A glutamate on one strand of the target, an SgcJ/EcaC family oxidoreductase from Myxococcia, supplies the only acidic partner for the starting nanobody, which meets it with a serine and an arginine. All structures and effects described here are computed, by comparing predicted interfaces, and none is measured.

Target: MTNEAKDLKAIERLREADVAASKAYDAEGLAALFTDDAVALGPGQPPVRGIAAIRAGLRRMVASLDIEVLDYKETFEETLLFGDTAVEWGRIEGTERPRGGVEVSTSRVHVMRVLRRLPDGSWRIHRTIYAPAAAQEDR

Starting binder: QVQLVESGGGLVQPGRSLRLSCAASGYSLRFNTLAWYRQAPGKQRELVASIDSFVMTKYADSVKGRFTISRDNGKNTVYLQMNSLKPEDTAVYYCNVRYLDYWGQGTQVTVSS

Computed backbone of the complex, before any changes:
């Protein structure tokens, strides 16, 4: 297996861990996917700097959820490797229902992120930015 | 179809409170920054409060300490608790998904002196 193929496989495991933790509302599992000095950027908000602030935000987010997740998907259109750094972009889409309810809603954001390889060969999210995406698909 | 529907507006005396609600259908608000804007007659629409998916909030200086934005993702709803209302808070209040063209029709808030 080439060095690039090993790195792409490790990045795929990061994505799988992200999806699993997101579906499970596992704030600690999500936080573990970030570097200690990670920065998260959202629309119209100050940067969230460092793992302590990111963990706190993730805990608040999962504590606010009273929904049934029917589907959660990350689709990365492109992943570019530059040694121990990767840049990827795509979208995150979810399908949810209020607990005990019937009306299904979808959610959609565009995402771009910078990933870093750690000394043990695993990969983490170093920088992430997300932007709102309309419900209708792009052409 | 994506709809945002505001409710909870009305006529109140100064010093009283109102709670506005904005319920979304056809679109899950979970990943979005949600905002309340207001527009008084003859004025430009202004941002009142916003709340992101990490539940971090921002407020206009004129409403800090009096208004609280919150979200309930399970009900796909954003709220604005408005305490200590003043005549200058009189406006039509709109909810919005920030940076998307999803707006409600607005709810009137009138604070009589």
């Amino acid at each position: 297996m080439t060095n690039e193929a090993k790195d792409l496989k490790a990045i795929e495991r990061l994505r799988e861990a992200d999806v699993a933790a997101s579906k499970a509302y596992d704030a600690e599992g999500l936080a573990a996917l970030f570097t200690d000095d990670a920065v998260a950027l959202g629309p119209g908000q100050p940067p969230v700097r460092g793992i302590a602030a990111i963990r706190a935000g993730l805990r608040r987010m999962v504590a606010s959820l009273d929904i049934e997740v029917l589907d959660y998907k990350e689709t990365f259109e492109e992943t570019l490797l530059f040694g121990d750094t990767a840049v990827e972009w795509g979208r995150i889409e979810g399908t949810e229902r209020p607990r005990g309810g019937v009306e299904v809603s979808t959610s959609r954001v565009h995402v771009m992120r910078v990933l870093r390889r750690l000394p043990d060969g695993s990969w983490r999210i170093h920088r992430t930015i997300y932007a709102p995406a309309a419900a209708q698909e792009d052409r | 179809q994506v709809q945002l529907v505001e409710s909870g507006g009305g006529l109140v005396q100064p010093g009283r409170s109102l709670r506005l609600s904005c319920a979304a259908s056809g679109y899950s608000l979970r990943f979005n920054t949600l905002a309340w804007y207001r527009q008084a007659p003859g004025k430009q629409r202004e941002l009142v409060a916003s709340i992101d998916s990490f539940v971090m909030t921002k407020y206009a200086d004129s409403v800090k300490g009096r208004f609280t934005i919150s979200r309930d993702n399970g009900k796909n709803t954003v709220y604005l608790q408005m305490n200590s209302l003043k005549p200058e808070d009189t406006a039509v209040y709109y909810c919005n998904v920030r940076y998307l063209d999803y707006w409600g029709q607005g709810t009137q808030v009138t604070v009589s002196s």

Numbering runs sequentially along each chain rather than by an antibody scheme. The glutamate is target Glu96, approached by the binder's CDR1. CDR2 lies against a target helix and the loop around Gly44, while CDR3 reaches both that loop and target Pro132 to Ala135. Each variant is made from the parent, the best design at that point.

## Variant 1

p.Ser28Thr probably leaves the binder holding the target much less tightly. In the parent, CDR1 Ser28 hydrogen-bonds to target Glu96, lies against Ser105 and Ser107, and pairs backbone to backbone with Thr106. Threonine keeps a hydroxyl, but no reliable complex emerges, so the cost of its extra methyl cannot be traced to a contact. The parent stays.

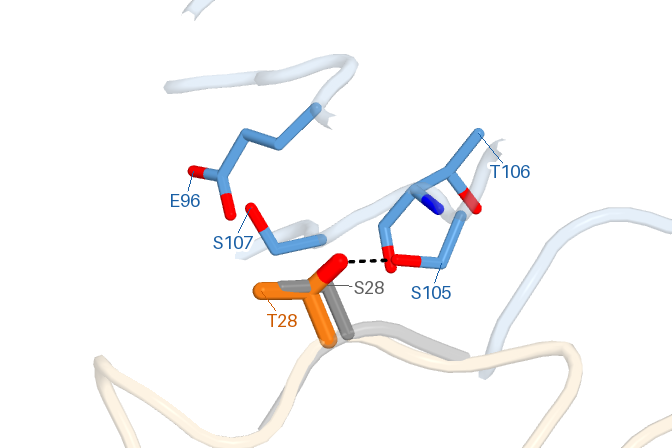
p.Ser28Thr beside target Glu96, Ser105, Thr106 and Ser107, with the old side chain gray, the new one orange and target residues blue. These views use one predicted model apiece and draw its polar contacts as dashes; the text follows the consensus of the predictions, so the two can differ.

## Variant 2

The predicted effect of p.Lys58Glu on binding is roughly neutral. CDR2 Lys58 donates a hydrogen bond to the backbone of target Gly44, whereas glutamate only grazes Pro46. That bond appears dispensable, and the parent is unchanged.

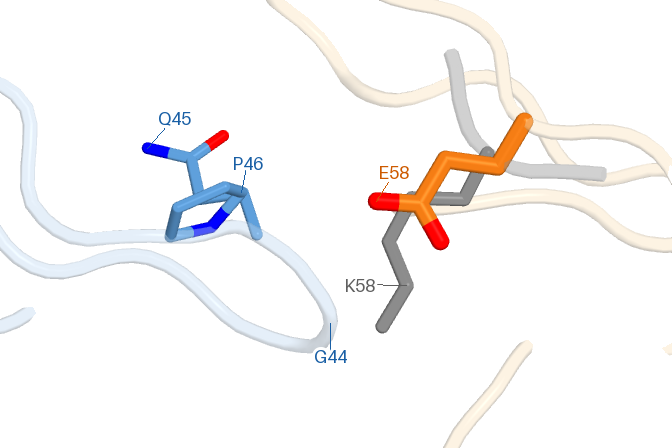
p.Lys58Glu with target Gly44, Gln45 and Pro46.

## Variant 3

With p.Thr33Lys/p.Leu100Val, the binder is expected to grip the target far more tightly than the parent does. In CDR1, Thr33 hydrogen-bonds to the backbone of target Pro43; the longer lysine bonds to the Gly44 backbone instead and rests against that residue. In CDR3, valine keeps leucine's contacts with target Ala133 and Ala134 but gives up Pro132.

Binder Gly26 also gains hydrogen bonding to target Thr106, and Ser25 meets Glu103, while binder Lys58 releases target Gly44 and Asn73 loses its bond to Ser64. Neither mutation can be credited alone, and both are carried forward.

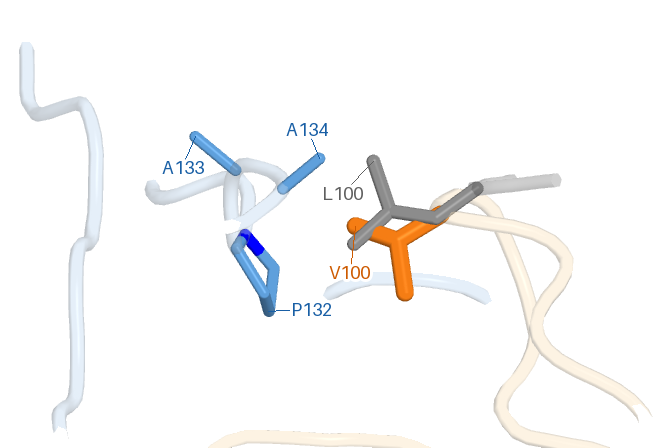
p.Leu100Val with target Pro132, Ala133 and Ala134.

## Variant 4

For p.Phe54Gln, modelled affinity falls sharply. The CDR2 phenylalanine nestles among target Val48, Gly57, Leu58 and Met61, with its backbone bonded to Arg60. Glutamine touches only Gln45, and binder Lys33 and Ser53 lose their bonds to target Gly44 and Tyr130. A polar amide seems a poor substitute for a ring on this largely nonpolar patch. Phe54 is retained.

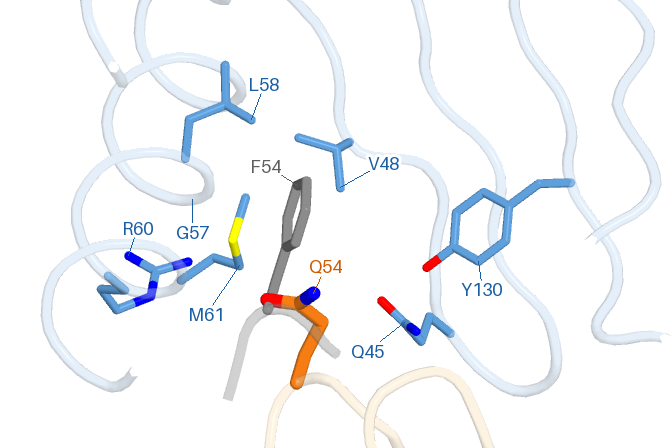
p.Phe54Gln with target Gln45, Val48, Gly57, Leu58, Arg60, Met61 and Tyr130.

## Variant 5

Predicted affinity is severely compromised by p.Ser28Leu/p.Arg30His. Both parental residues engage target Glu96, Ser28 through a hydrogen bond and Arg30 through a salt bridge. Leucine has no hydroxyl, and histidine is shorter than arginine and mostly uncharged. Leaving the carboxylate without partners is a plausible cause, but the binder's placement is uncertain and the mutations cannot be separated. Neither is kept.

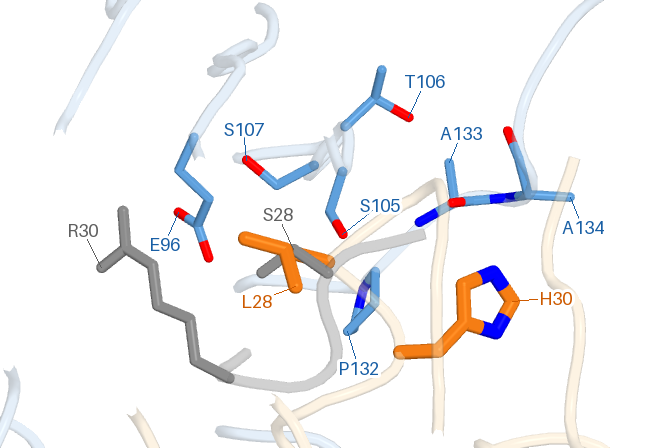
p.Ser28Leu/p.Arg30His laid onto the parent's pose, with target Glu96, Ser105 to Ser107 and Pro132 to Ala134.

## Variant 6

p.Val100Ile seems, in the model, to hurt binding badly. Valine contacts target Ala133 and Ala134, but isoleucine holds only Ala133. Binder Tyr102 also loses its packing against target Ala134, and Ser25 leaves Glu103. The added carbon may disturb how CDR3 sits on this loop. Valine stays.

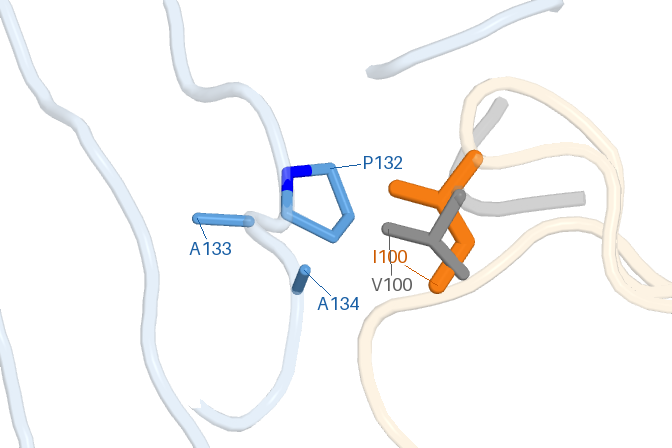
p.Val100Ile with target Pro132, Ala133 and Ala134.

## Variant 7

p.Met56Ile probably leaves binding about as tight as before. Either side chain only brushes target Arg60, consistent with a peripheral CDR2 position. Binder Asn73 gains a hydrogen bond to the backbone of target Met61 without evident benefit, and the mutation is not adopted.

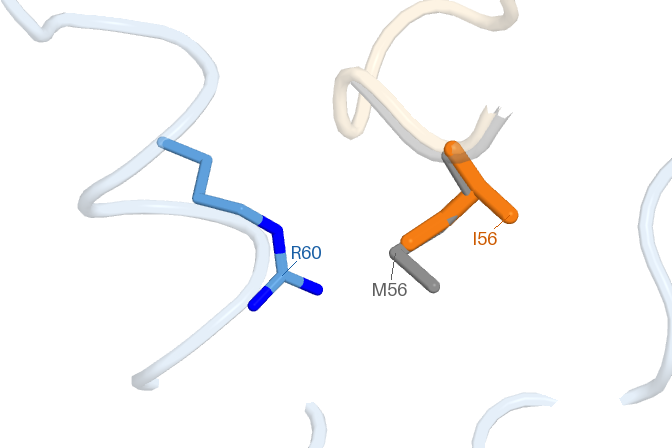
p.Met56Ile with target Arg60.

## Variant 8

The computed effect of p.Ser28Thr on the current parent is favorable. Threonine trades serine's hydrogen bond with target Glu96 for bonds to Ser105 and the Thr106 backbone, while preserving the backbone pairing and the Ser107 contact. Binder Arg30 now lies against target Met61 and Leu65, and Phe31 reaches Pro132, although Asn76 loses a bond to Ser105.

The same mutation is strongly unfavorable in variant 1, so its effect appears to depend on the background, which now includes Lys33 and Val100. This variant becomes the parent.

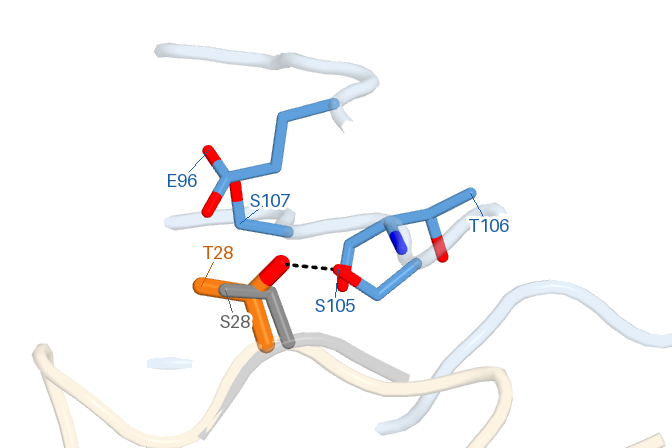
p.Ser28Thr with target Glu96, Ser105, Thr106 and Ser107.

## Variant 9

Once p.Val55Thr/p.Val100Phe is made, the expected grip is much looser. CDR2 Val55 rests on target Arg60, whereas the more polar threonine finds no lasting partner. Phe100 still touches target Ala133 and Ala134, but binder Gly26 loses its bonding to Thr106 and Arg30 leaves Met61. New contacts, including binder Phe31 with target Tyr130 and Phe54 with Gln45, suggest a shifted pose. Either mutation could be responsible, and both are dropped.

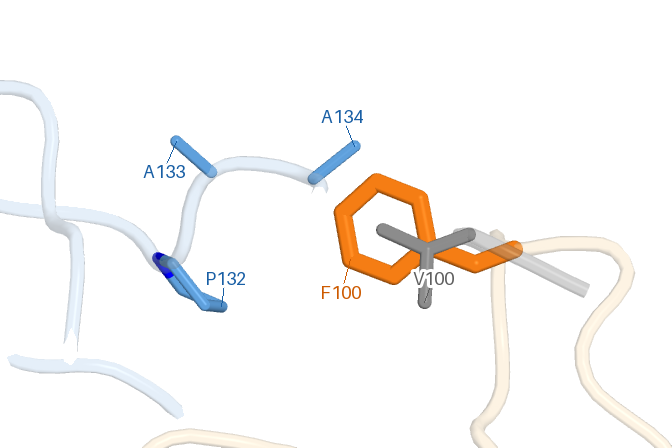
p.Val100Phe with target Pro132, Ala133 and Ala134, the parent laid onto the variant's pose.

## Variant 10

For p.Phe54Trp/p.Tyr99Asp, predicted affinity is greatly lowered. The parent places Phe54 against the target helix and CDR3 Tyr99 against target Pro43 and Gly44; the variant has no dependable binding mode. Tryptophan may be too bulky for the helical patch, or aspartate may fail to replace ring packing on the loop. The parent stands.

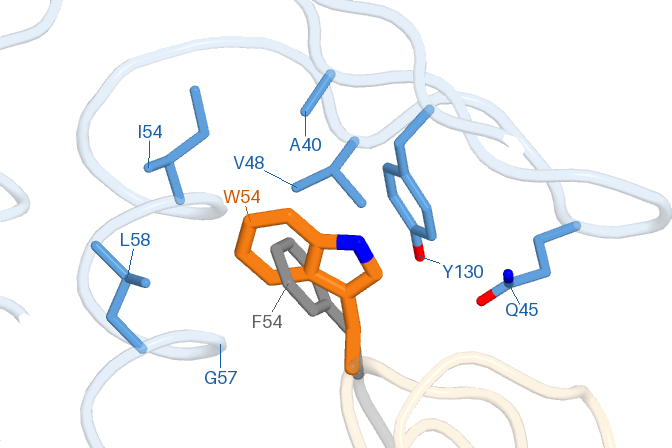
p.Phe54Trp with target Ala40, Gln45, Val48, Ile54, Gly57, Leu58 and Tyr130.

## Variant 11

Modelled affinity improves with p.Lys58Glu, in contrast to its neutral effect in variant 2. Neither lysine nor glutamate makes a persistent target contact in this background, so the contacts do not explain the gain. Glu58 is carried forward.

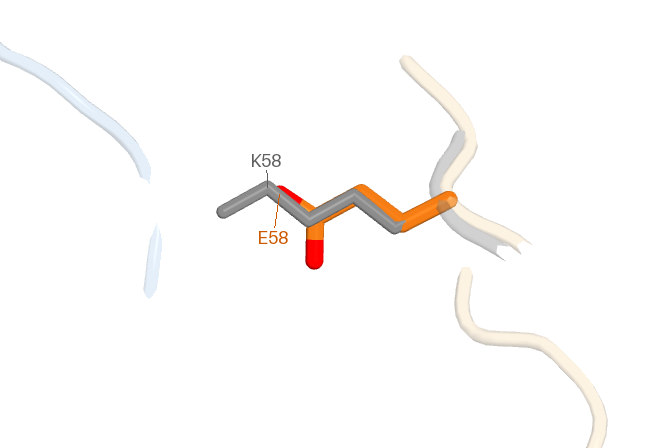
p.Lys58Glu, with no target residue close enough to be drawn.

## Variant 12

p.Thr28Ser/p.Val100Gly appears to hurt predicted binding substantially. Serine restores the hydrogen bond to target Glu96 but forfeits threonine's side-chain bonds to Ser105 and Thr106. Glycine has no side chain to lay against target Ala133 and Ala134, and binder Asn73 loses its bonds to Met61 and Ser64. Variants 6 and 8 suggest that both positions are sensitive, but their shares here are unresolved. The parent is kept.

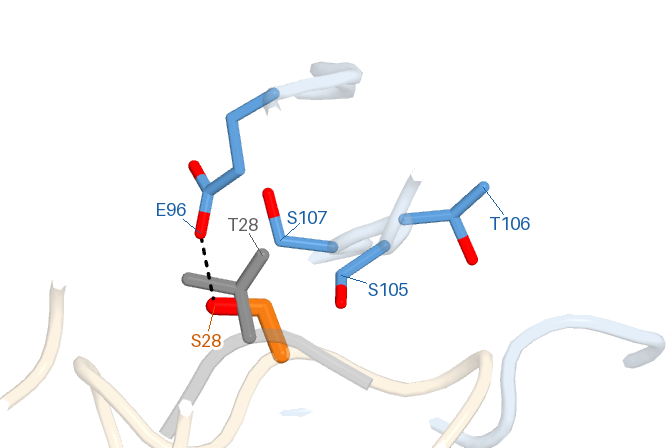
p.Thr28Ser with target Glu96, Ser105, Thr106 and Ser107.

## Variant 13

p.Arg30Gln is likely, by prediction, to leave binding far weaker. Arginine lies along target Met61 and Leu65 and forms a salt bridge with Glu96. The shorter, neutral glutamine yields no credible complex. This single mutation suggests that the position needs arginine's charge, its reach, or both. Arg30 remains.

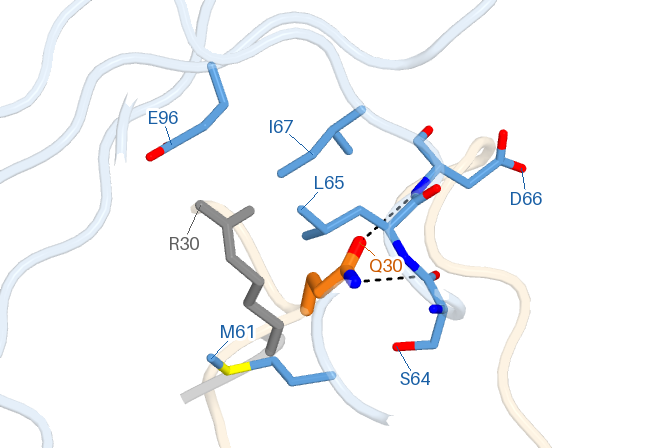
p.Arg30Gln with target Met61, Ser64, Leu65, Asp66, Ile67 and Glu96.

## Variant 14

The computed effect of p.Arg30Leu/p.Tyr102Phe is strongly detrimental. Leucine keeps the contact with target Met61 but loses Leu65 and the Glu96 salt bridge. In CDR3, Tyr102 packs against target Ala134 and hydrogen-bonds to the Ala135 backbone; phenylalanine, lacking the hydroxyl, merely skims Ala134. New bonds from binder Thr28 to target Glu96 and from Tyr99 to Gly44 do not compensate. The result agrees with variant 13 but does not isolate either position, and neither mutation is kept.

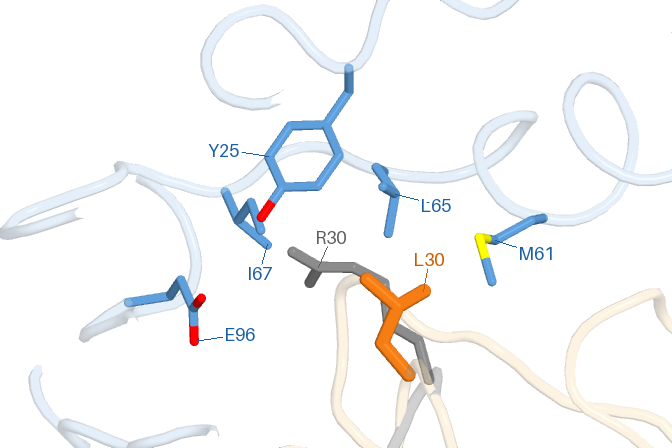
p.Arg30Leu with target Tyr25, Met61, Leu65, Ile67 and Glu96.

## Variant 15

With p.Tyr27Phe, the binder is expected to hold the target far more loosely. CDR1 Tyr27 lies across target Ala133 to Ala135 and hydrogen-bonds to the Ala133 backbone. Removing only its hydroxyl leaves no well-defined complex, which suggests that this bond helps position the ring. Tyr27 is retained.

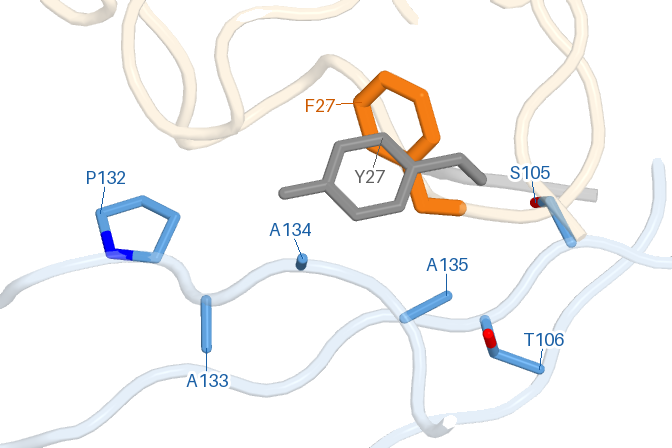
p.Tyr27Phe laid onto the parent's pose, with target Ser105, Thr106 and Pro132 to Ala135.

## Final design

The best design is variant 11, which carries p.Ser28Thr/p.Thr33Lys/p.Lys58Glu/p.Leu100Val. Its interface is modelled with confidence, and it is predicted to bind far better than the starting nanobody.

Final binder: QVQLVESGGGLVQPGRSLRLSCAASGYTLRFNKLAWYRQAPGKQRELVASIDSFVMTEYADSVKGRFTISRDNGKNTVYLQMNSLKPEDTAVYYCNVRYVDYWGQGTQVTVSS

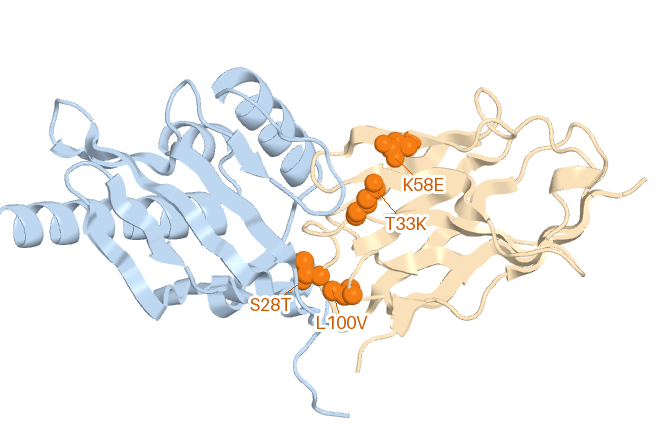
The final complex, with the target pale blue, the binder pale orange and side chains that differ from the start as orange spheres.

## What the target wants

The predictions favor a CDR1 that combines packing with well-placed polar groups: Tyr27 bonded to the backbone of target Ala133, Thr28 along target Ser105 to Ser107, and a long, positive Arg30 paired with target Glu96. Threonine is favored only in the background containing Lys33, which reaches target Gly44, and Val100, a compact hydrophobe against target Ala133 and Ala134. In CDR2, they favor Phe54 on the nonpolar patch of target Val48, Leu58 and Met61. Binder position 56 tolerates isoleucine, and Glu58 helps in the later background for reasons that remain unclear.

The clearest changes to avoid in the binder are removing the Tyr27 hydroxyl, replacing Arg30 or Phe54 with glutamine, and enlarging Val100 to isoleucine. Val55, Tyr99 and Tyr102 are also worth preserving, though the evidence for them comes only from paired mutations.